Engineer: The target is bacterial phosphinothricin N-acetyltransferase, with this sequence: MDIIVRLPQASDLAPLTDLYNYYILNTTITFDITPYTLAERRERWWCHYSAKGRHRLLVAEQDKTVVGYATSSQFRAKAAYDTSVETSIYLNPDAQGQGIGTQLYQALFRSLANEDVHRAYAGITMPNSVSVALHQKYGFYSVGRQKEVGRKFGRYWDVEWFEKSL

The starting minibinder is: SEEEQSEALYAALFKLLQDLVKAGKTPSQVEAIMNKEMAKIHKASGGKFDDMLAEFQEYLDRVLAYMRSKLAEAGLSD

Backbone model:
């Protein structure tokens, strides 16, 4: 089955929102705790990405179905951070184990190759050996661990930060 | 420890909630069953874990609200 990685279309917002809300309610992969409405996701997330520049959204499609996405986002609000990006990747739970994460990151970093970006960062809630392996494959390395930095599902969770030179 | 017991109870409630959702229970059915289980914990513990129960209730409310919103999108009712 062929996987296509492409730029987002307006019709993607709904399935991408549903995917993110699944992760909000069922996992620690995001520290968001309240599901988004479509309007909130459009206004607070969707509008930050474009086909040019440092902040990209790429969508993975299989058999005309959205199966995942990857982003490069603002790392921190202060202007000196503008050449650093934070990356995120989310896969449809039913589509895992098919190399979709690899294809999304390959396309994402290719799209950034001629952009003014210098470092990429990813925060990974631990434990998550699959995500760690994917990030290490793409040249990320650990730069530190925040112990018990977040609370979700009645307990505390560590986040390990990974860095990649771009 | 009390913290370990609290975490284990939260995990048990979380597991039950996931099982009910996967079994296709309605939001009202989920709410009734979960409220009954939380009341049992409160009574059996003499209120010892009420802070954890309040935290779980906030999560349960978010799950129930989301389930109801998805029904409404489909033109269905609880």
């Amino acid at each position: 089955m062929d996987i296509i990685v492409r730029l987002p279309q307006a019709s993607d917002l709904a399935p991408l929102t549903d995917l993110y809300n699944y992760y909000i309610l069922n996992t620690t992969i995001t520290f968001d705790i309240t599901p988004y409405t479509l309007a909130e996701r459009r206004e607070r997330w969707w509008c930050h990405y474009s086909a040019k520049g440092r902040h990209r959204l790429l969508v993975a499609e299989q058999d005309k179905t959205v199966v995942g996405y990857a982003t490069s986002s603002q790392f921190r609000a202060k202007a000196a951070y503008d050449t650093s990006v934070e990356t995120s990747i989310y896969l449809n739970p039913d589509a895992q184990g098919q190399g979709i994460g690899t294809q999304l990151y390959q396309a994402l970093f290719r799209s950034l190759a001629n952009e003014d970006v210098h470092r990429a960062y990813a925060g990974i809630t631990m434990p998550n050996s699959v995500s760690v392996a994917l990030h290490q494959k793409y040249g990320f390395y650990s730069v530190g661990r925040q112990k018990e930095v977040g609370r979700k599902f009645g307990r505390y969770w560590d986040v390990e930060w990974f860095e990649k030179s771009l | 420890s009390e913290e370990e017991q609290s975490e284990a109870l939260y995990a048990a409630l979380f597991k039950l909630l996931q099982d009910l959702v996967k079994a296709g229970k309605t939001p009202s059915q989920v709410e009734a069953i979960m409220n009954k289980e939380m009341a049992k914990i409160h009574k059996a513990s003499g209120g010892k874990f009420d802070d954890m129960l309040a935290e779980f209730q906030e999560y349960l409310d978010r799950v129930l609200a989301y389930m109801r919103s998805k029904l409404a999108e489909a033109g269905l009712s609880d």

Analyst: Every structure and binding outcome here comes from computation, not measurement.

Engineer: Is predicted binding lower or higher after Phe14→Glu, in the binder's first helix?

Analyst: Much lower. Phe14 rests against the target's Phe153, whereas the glutamate candidate cannot be placed on the target with confidence. A charged carboxylate is probably a poor partner for that aromatic ring.

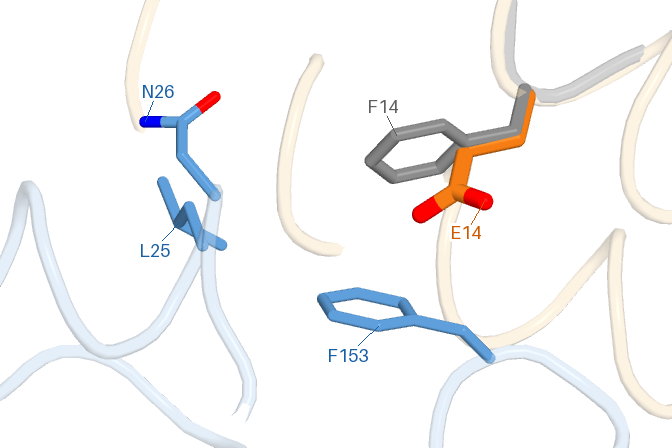
Phe14→Glu laid onto the parent's pose near Leu25, Asn26 and Phe153, with the old side chain gray, the new one orange and target residues blue. Only one of the repeated predictions is pictured each time, with dashes for its possible hydrogen bonds; the description keeps to bonds found in a majority of the models.

Engineer: Would I regret ordering Phe14→Ile?

Analyst: Probably; predicted binding gets far worse. Isoleucine still meets the target's Phe153, but the binder's Tyr59 loses touch with the target's Leu25. Being hydrophobic seems insufficient here, and the branched shape may fit badly.

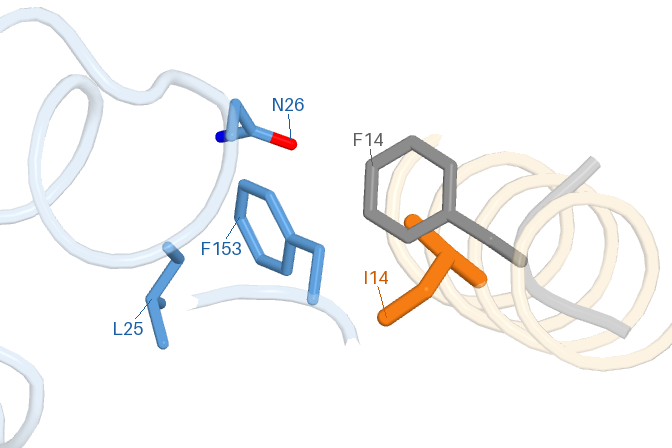
Phe14→Ile with the target's Leu25, Asn26 and Phe153.

Engineer: Before I put Phe14→His with Arg62→Ile on the order sheet, does the pair hurt binding?

Analyst: No, it's predicted to help, and this candidate becomes the parent. Histidine keeps a flat ring against the target's Phe153. In the third helix, binder position 62 trades arginine's contact with the target's Ile33 for isoleucine's with Pro35, a plausible nonpolar match. The mutations arrive together, so neither can claim the gain.

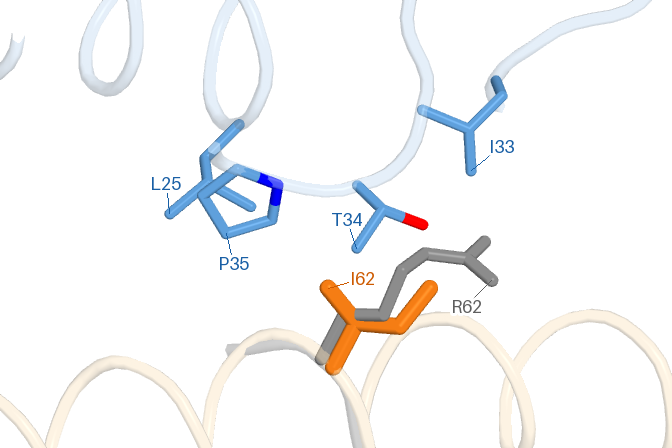
Arg62→Ile with the target's Leu25, Ile33, Thr34 and Pro35.

Engineer: Does Tyr66→Gln, further along the third helix, lower or raise binding?

Analyst: It lowers predicted binding sharply. Tyrosine spans the target's Asn21, Leu25 and Pro35, while glutamine reaches only the leucine and proline. A narrow, polar side chain probably cannot cover this patch as a broad ring does.

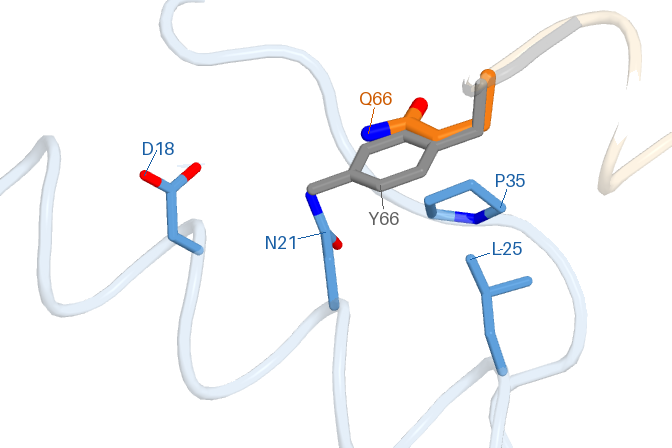
Tyr66→Gln with the target's Asp18, Asn21, Leu25 and Pro35.

Engineer: Is Asp61→Asn an order I'd regret?

Analyst: Not really; predicted binding is about the same, and the parent stays. Neither residue at this third-helix position keeps in contact with the target, which may be why removing the charge matters little.

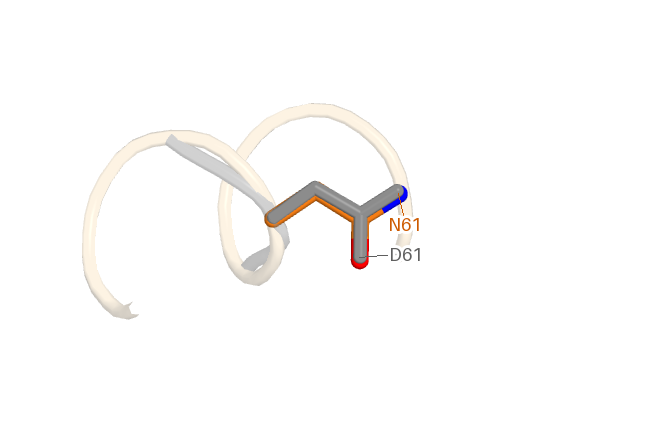
Asp61→Asn, with no target residue close enough to draw.

Engineer: Would Tyr59→Arg with Ile62→Phe, both in the third helix, hurt binding?

Analyst: Yes, predicted binding suffers badly. Tyr59 hydrogen-bonds to the backbone of the target's Leu25 and leans on Phe153. Arginine keeps the Phe153 contact, but bonds to the Ile33 backbone instead and brings its positive charge near the target's Lys152. Phe62 meets the target's Ile33 and Thr34 in place of Pro35. Charge repulsion, the shifted packing or both could be responsible.

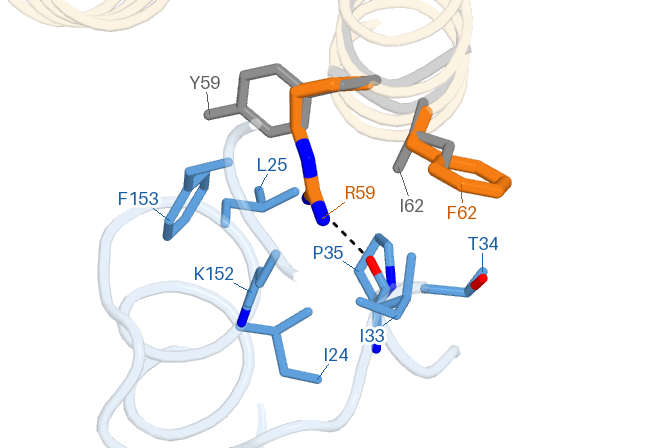
Tyr59→Arg and Ile62→Phe with target residues including Leu25, Ile33, Pro35, Lys152 and Phe153.

Engineer: Is binding lower or higher with Glu7→Gln and Gln18→Asn, both in the first helix?

Analyst: Lower, by prediction. Gln7 lies against the target's Arg155 as glutamate does, but without the complementary charge. The parent's Gln18 hydrogen-bonds to the target's Asn26, which the shorter asparagine only grazes. Either loss could matter.

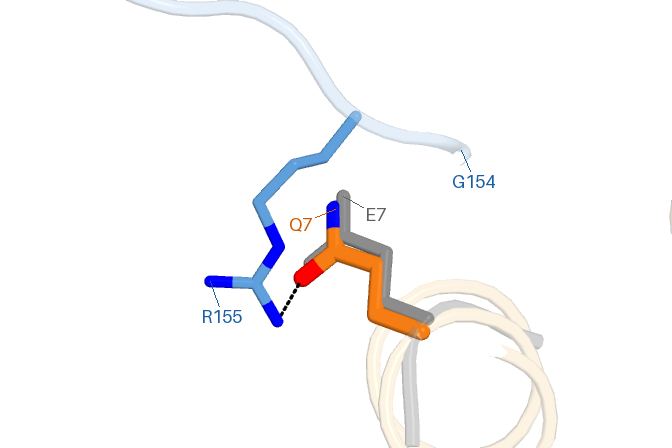
Glu7→Gln with the target's Gly154 and Arg155.

Engineer: Would I be sorry to order Glu7→Arg with Gln18→Leu?

Analyst: Probably; binding is expected to get worse. Arg7 only brushes the target's Gly154 and Arg155, and offers a like charge to the latter. Leucine's side chain cannot hydrogen-bond and scarcely reaches the target's Asn26. Again, I can't separate the two effects.

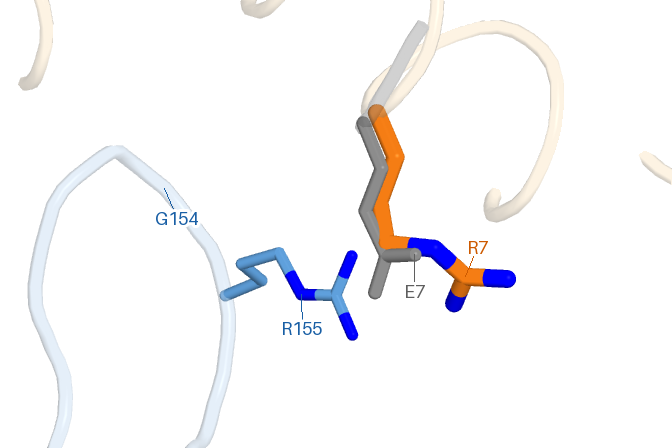
Glu7→Arg with the target's Gly154 and Arg155.

Engineer: Before I order Tyr59→His, does it hurt binding?

Analyst: No, it's predicted to help, and it is carried forward as the new parent. Histidine gives up tyrosine's hydrogen bond to the target's Leu25 backbone, but nestles against Leu25 and Phe153. The binder's His14 now bonds to that backbone and touches the target's Asn26, while Gln18 gains a bond to the Asn26 backbone. The smaller ring may let the first helix settle closer.

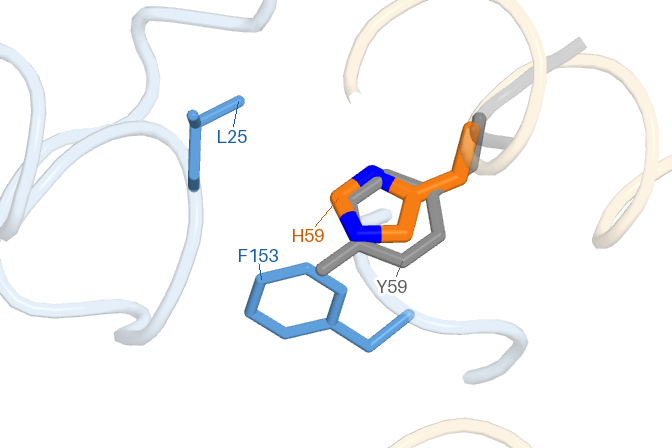
Tyr59→His with the target's Leu25 and Phe153.

Engineer: Which way does binding go with Glu55→Gln and His59→Trp, in the third helix?

Analyst: Far lower in the prediction. Glu55 forms a salt bridge with the target's Arg151, whereas neutral glutamine just skims Arg151 and Gly154. Tryptophan keeps the target's Leu25 and Phe153 and adds Ile33, but the binder's His14 loses its Leu25 hydrogen bond and Asn26 contact. The missing charge, crowding by the larger ring or both may be to blame.

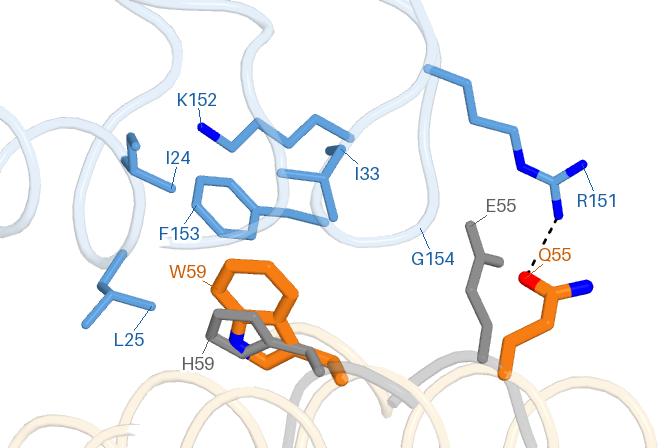
His59→Trp and Glu55→Gln with target residues including Leu25, Ile33, Arg151 and Phe153.

Engineer: Would I regret His14→Met?

Analyst: Not really; predicted binding is essentially unchanged, so the parent keeps histidine. Methionine holds on to the target's Phe153 but loses the Asn26 contact and the Leu25 backbone bond. The binder's His59 picks up a bond to that backbone, which may compensate. Apparently position 14 can do without a ring if a long, flexible side chain reaches Phe153.

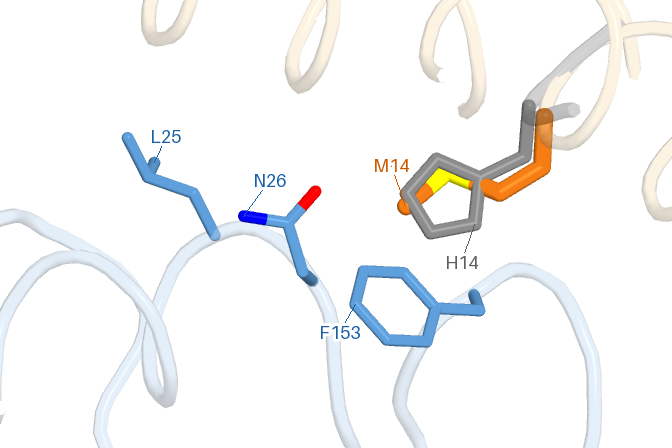
His14→Met with the target's Leu25, Asn26 and Phe153.

Engineer: If Glu55→Arg goes on the order sheet, does binding suffer?

Analyst: Yes, heavily, according to the prediction. The salt bridge with the target's Arg151 gives way to two positive charges side by side. With no other mutation involved, this suggests that charge matters at binder position 55.

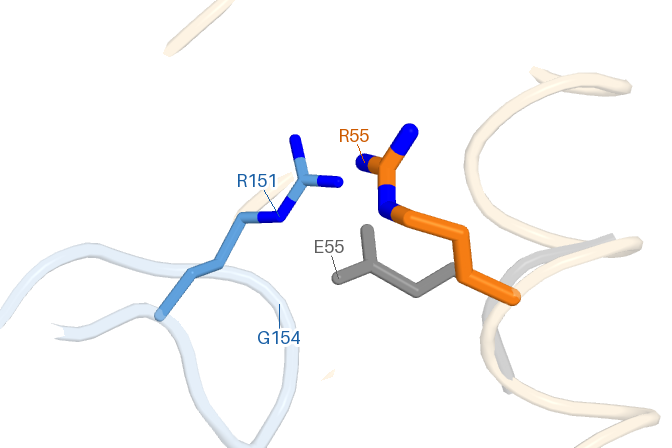
Glu55→Arg with the target's Arg151 and Gly154.

Engineer: Is binding lower or higher after Glu7→Pro with Glu55→Asp?

Analyst: It's predicted to be lower. Pro7 loses contact with the target's Arg155 and may disturb the first helix. Asp55 keeps the negative charge but seems too short for the salt bridge, hardly meeting the target's Arg151. The binder's His59 gains a bond to the target's Leu25 backbone, apparently not enough to offset the pair.

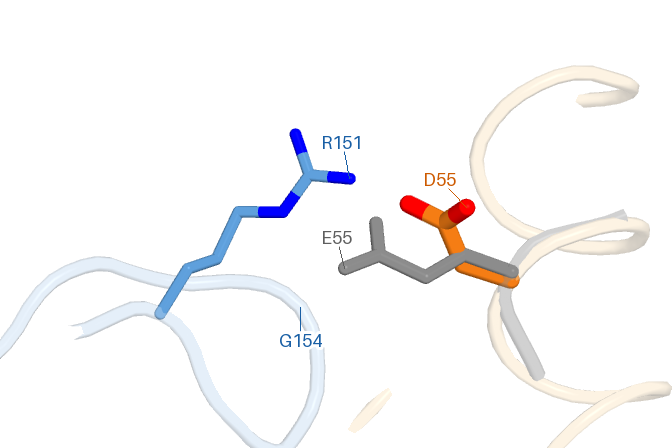
Glu55→Asp with the target's Arg151 and Gly154.

Engineer: Would I regret ordering Tyr10→Gly, in the first helix, with Ile62→Ser?

Analyst: Probably; predicted binding gets much worse. Tyr10 covers the target's Phe153 and Gly154, and glycine leaves no lasting contact. Ser62 only grazes the target's Thr34 and Pro35, where isoleucine sits against the proline. The binder's His14 also loses its Leu25 bond and Asn26 contact, and Gln18 its bond to the Asn26 side chain. Shrinking both residues seems to loosen the wider interface, though their shares are unclear.

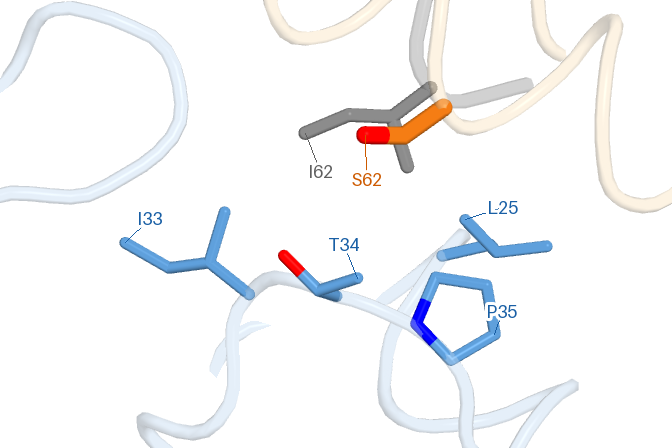
Ile62→Ser with the target's Leu25, Ile33, Thr34 and Pro35.

Engineer: Before I order Tyr66→Ser, does it hurt binding?

Analyst: Yes, the predicted loss is large. Serine no longer reaches the target's Asn21 and makes only glancing contact with Leu25 and Pro35. As with glutamine, the likely problem is the loss of the ring's broad surface.

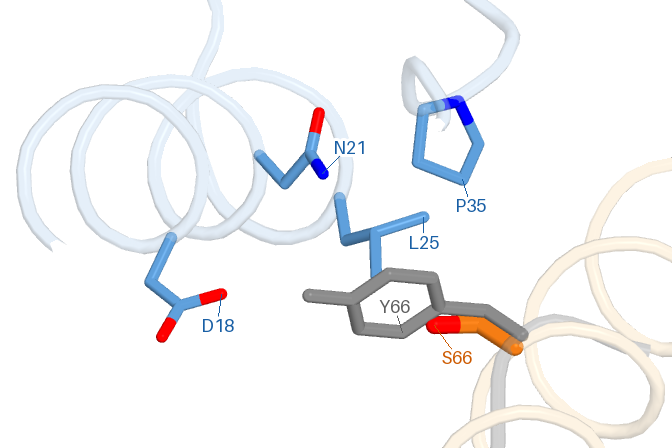
Tyr66→Ser with the target's Asp18, Asn21, Leu25 and Pro35.

Engineer: Does Tyr10→Phe move binding down or up?

Analyst: Neither; the prediction is essentially the same, and the parent keeps tyrosine. Phenylalanine lies against the target's Phe153 and Gly154 just as tyrosine does, so the hydroxyl appears dispensable.

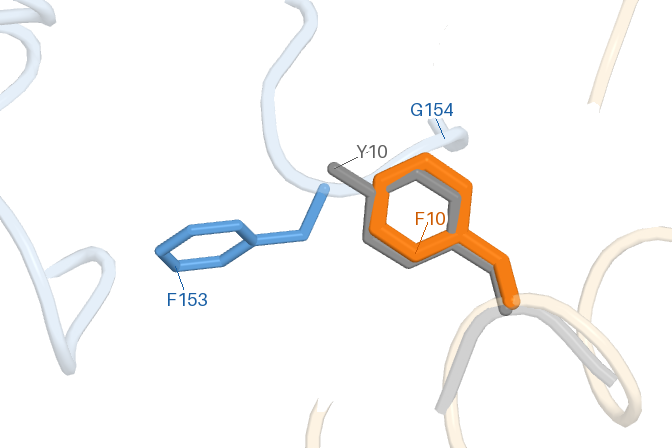
Tyr10→Phe with the target's Phe153 and Gly154.

Engineer: Is Glu7→Asp with Gln18→Phe something I'd regret?

Analyst: Probably; binding is predicted to fall steeply. The shorter Asp7 makes only slight contact with the target's Gly154 and Arg155. Phe18 rests against the target's Tyr22 and Asn26, but forfeits glutamine's hydrogen bonds to the Asn26 backbone and side chain. The new aromatic contact doesn't seem to repay the combined losses.

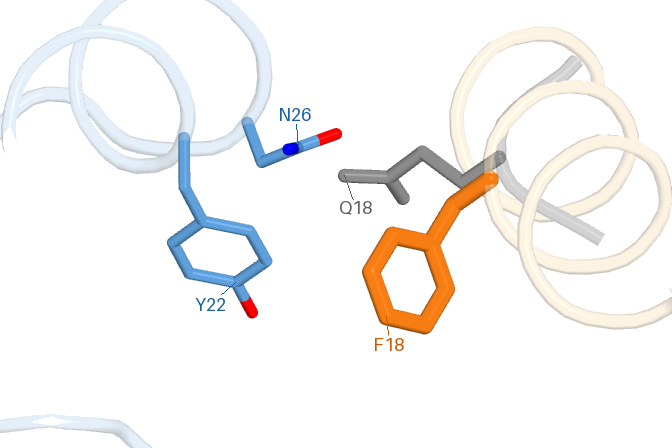
Gln18→Phe with the target's Tyr22 and Asn26.

Engineer: Would putting His14→Ser on the order sheet hurt binding?

Analyst: Yes, predicted binding suffers. Histidine bonds to the target's Leu25 backbone and touches Asn26 and Phe153, while serine maintains none of this. Since methionine is tolerated without the hydrogen bond, serine's shortcoming is probably its lack of reach.

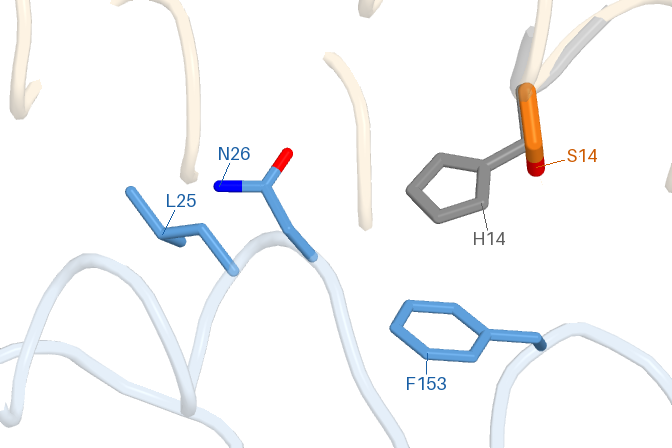
His14→Ser with the target's Leu25, Asn26 and Phe153.

Engineer: Which design comes out best overall?

Analyst: The one carrying Phe14→His, Arg62→Ile and Tyr59→His. It is predicted to bind far better than the start, with a confidently modelled interface.

Its sequence is: SEEEQSEALYAALHKLLQDLVKAGKTPSQVEAIMNKEMAKIHKASGGKFDDMLAEFQEHLDIVLAYMRSKLAEAGLSD

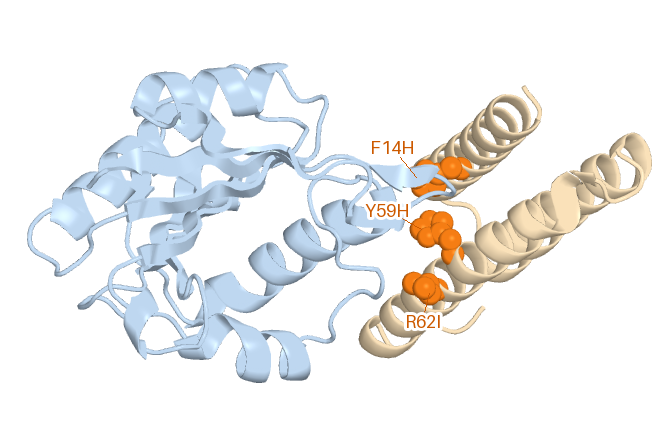
The whole final complex, with the target pale blue, the binder pale orange and side chains that differ from the start as orange spheres.

Engineer: What does this target want from a binder?

Analyst: The predictions favor close packing around the target's Leu25, Pro35 and Phe153. On the binder, that means tyrosine at 66, tyrosine or phenylalanine at 10, histidine or methionine at 14, and a compact histidine at 59. Isoleucine at 62 appears to suit Pro35, though it is never changed alone.

Around that core, they favor the binder's Glu55 facing the target's Arg151, Gln18 hydrogen-bonding to Asn26, and Glu7 beside Arg155, although the evidence for positions 7 and 18 comes only from paired mutations. The binder's Lys70 forms a salt bridge with the target's Asp18, but its importance is untested.

The predictions argue against glutamate, isoleucine or serine at binder position 14, glutamine or serine at 66, and a positive charge at 55. Less certainly, they disfavor arginine or tryptophan at 59, stripping down the side chains at 10 and 62, and shortening those that reach for Arg151, Arg155 and Asn26.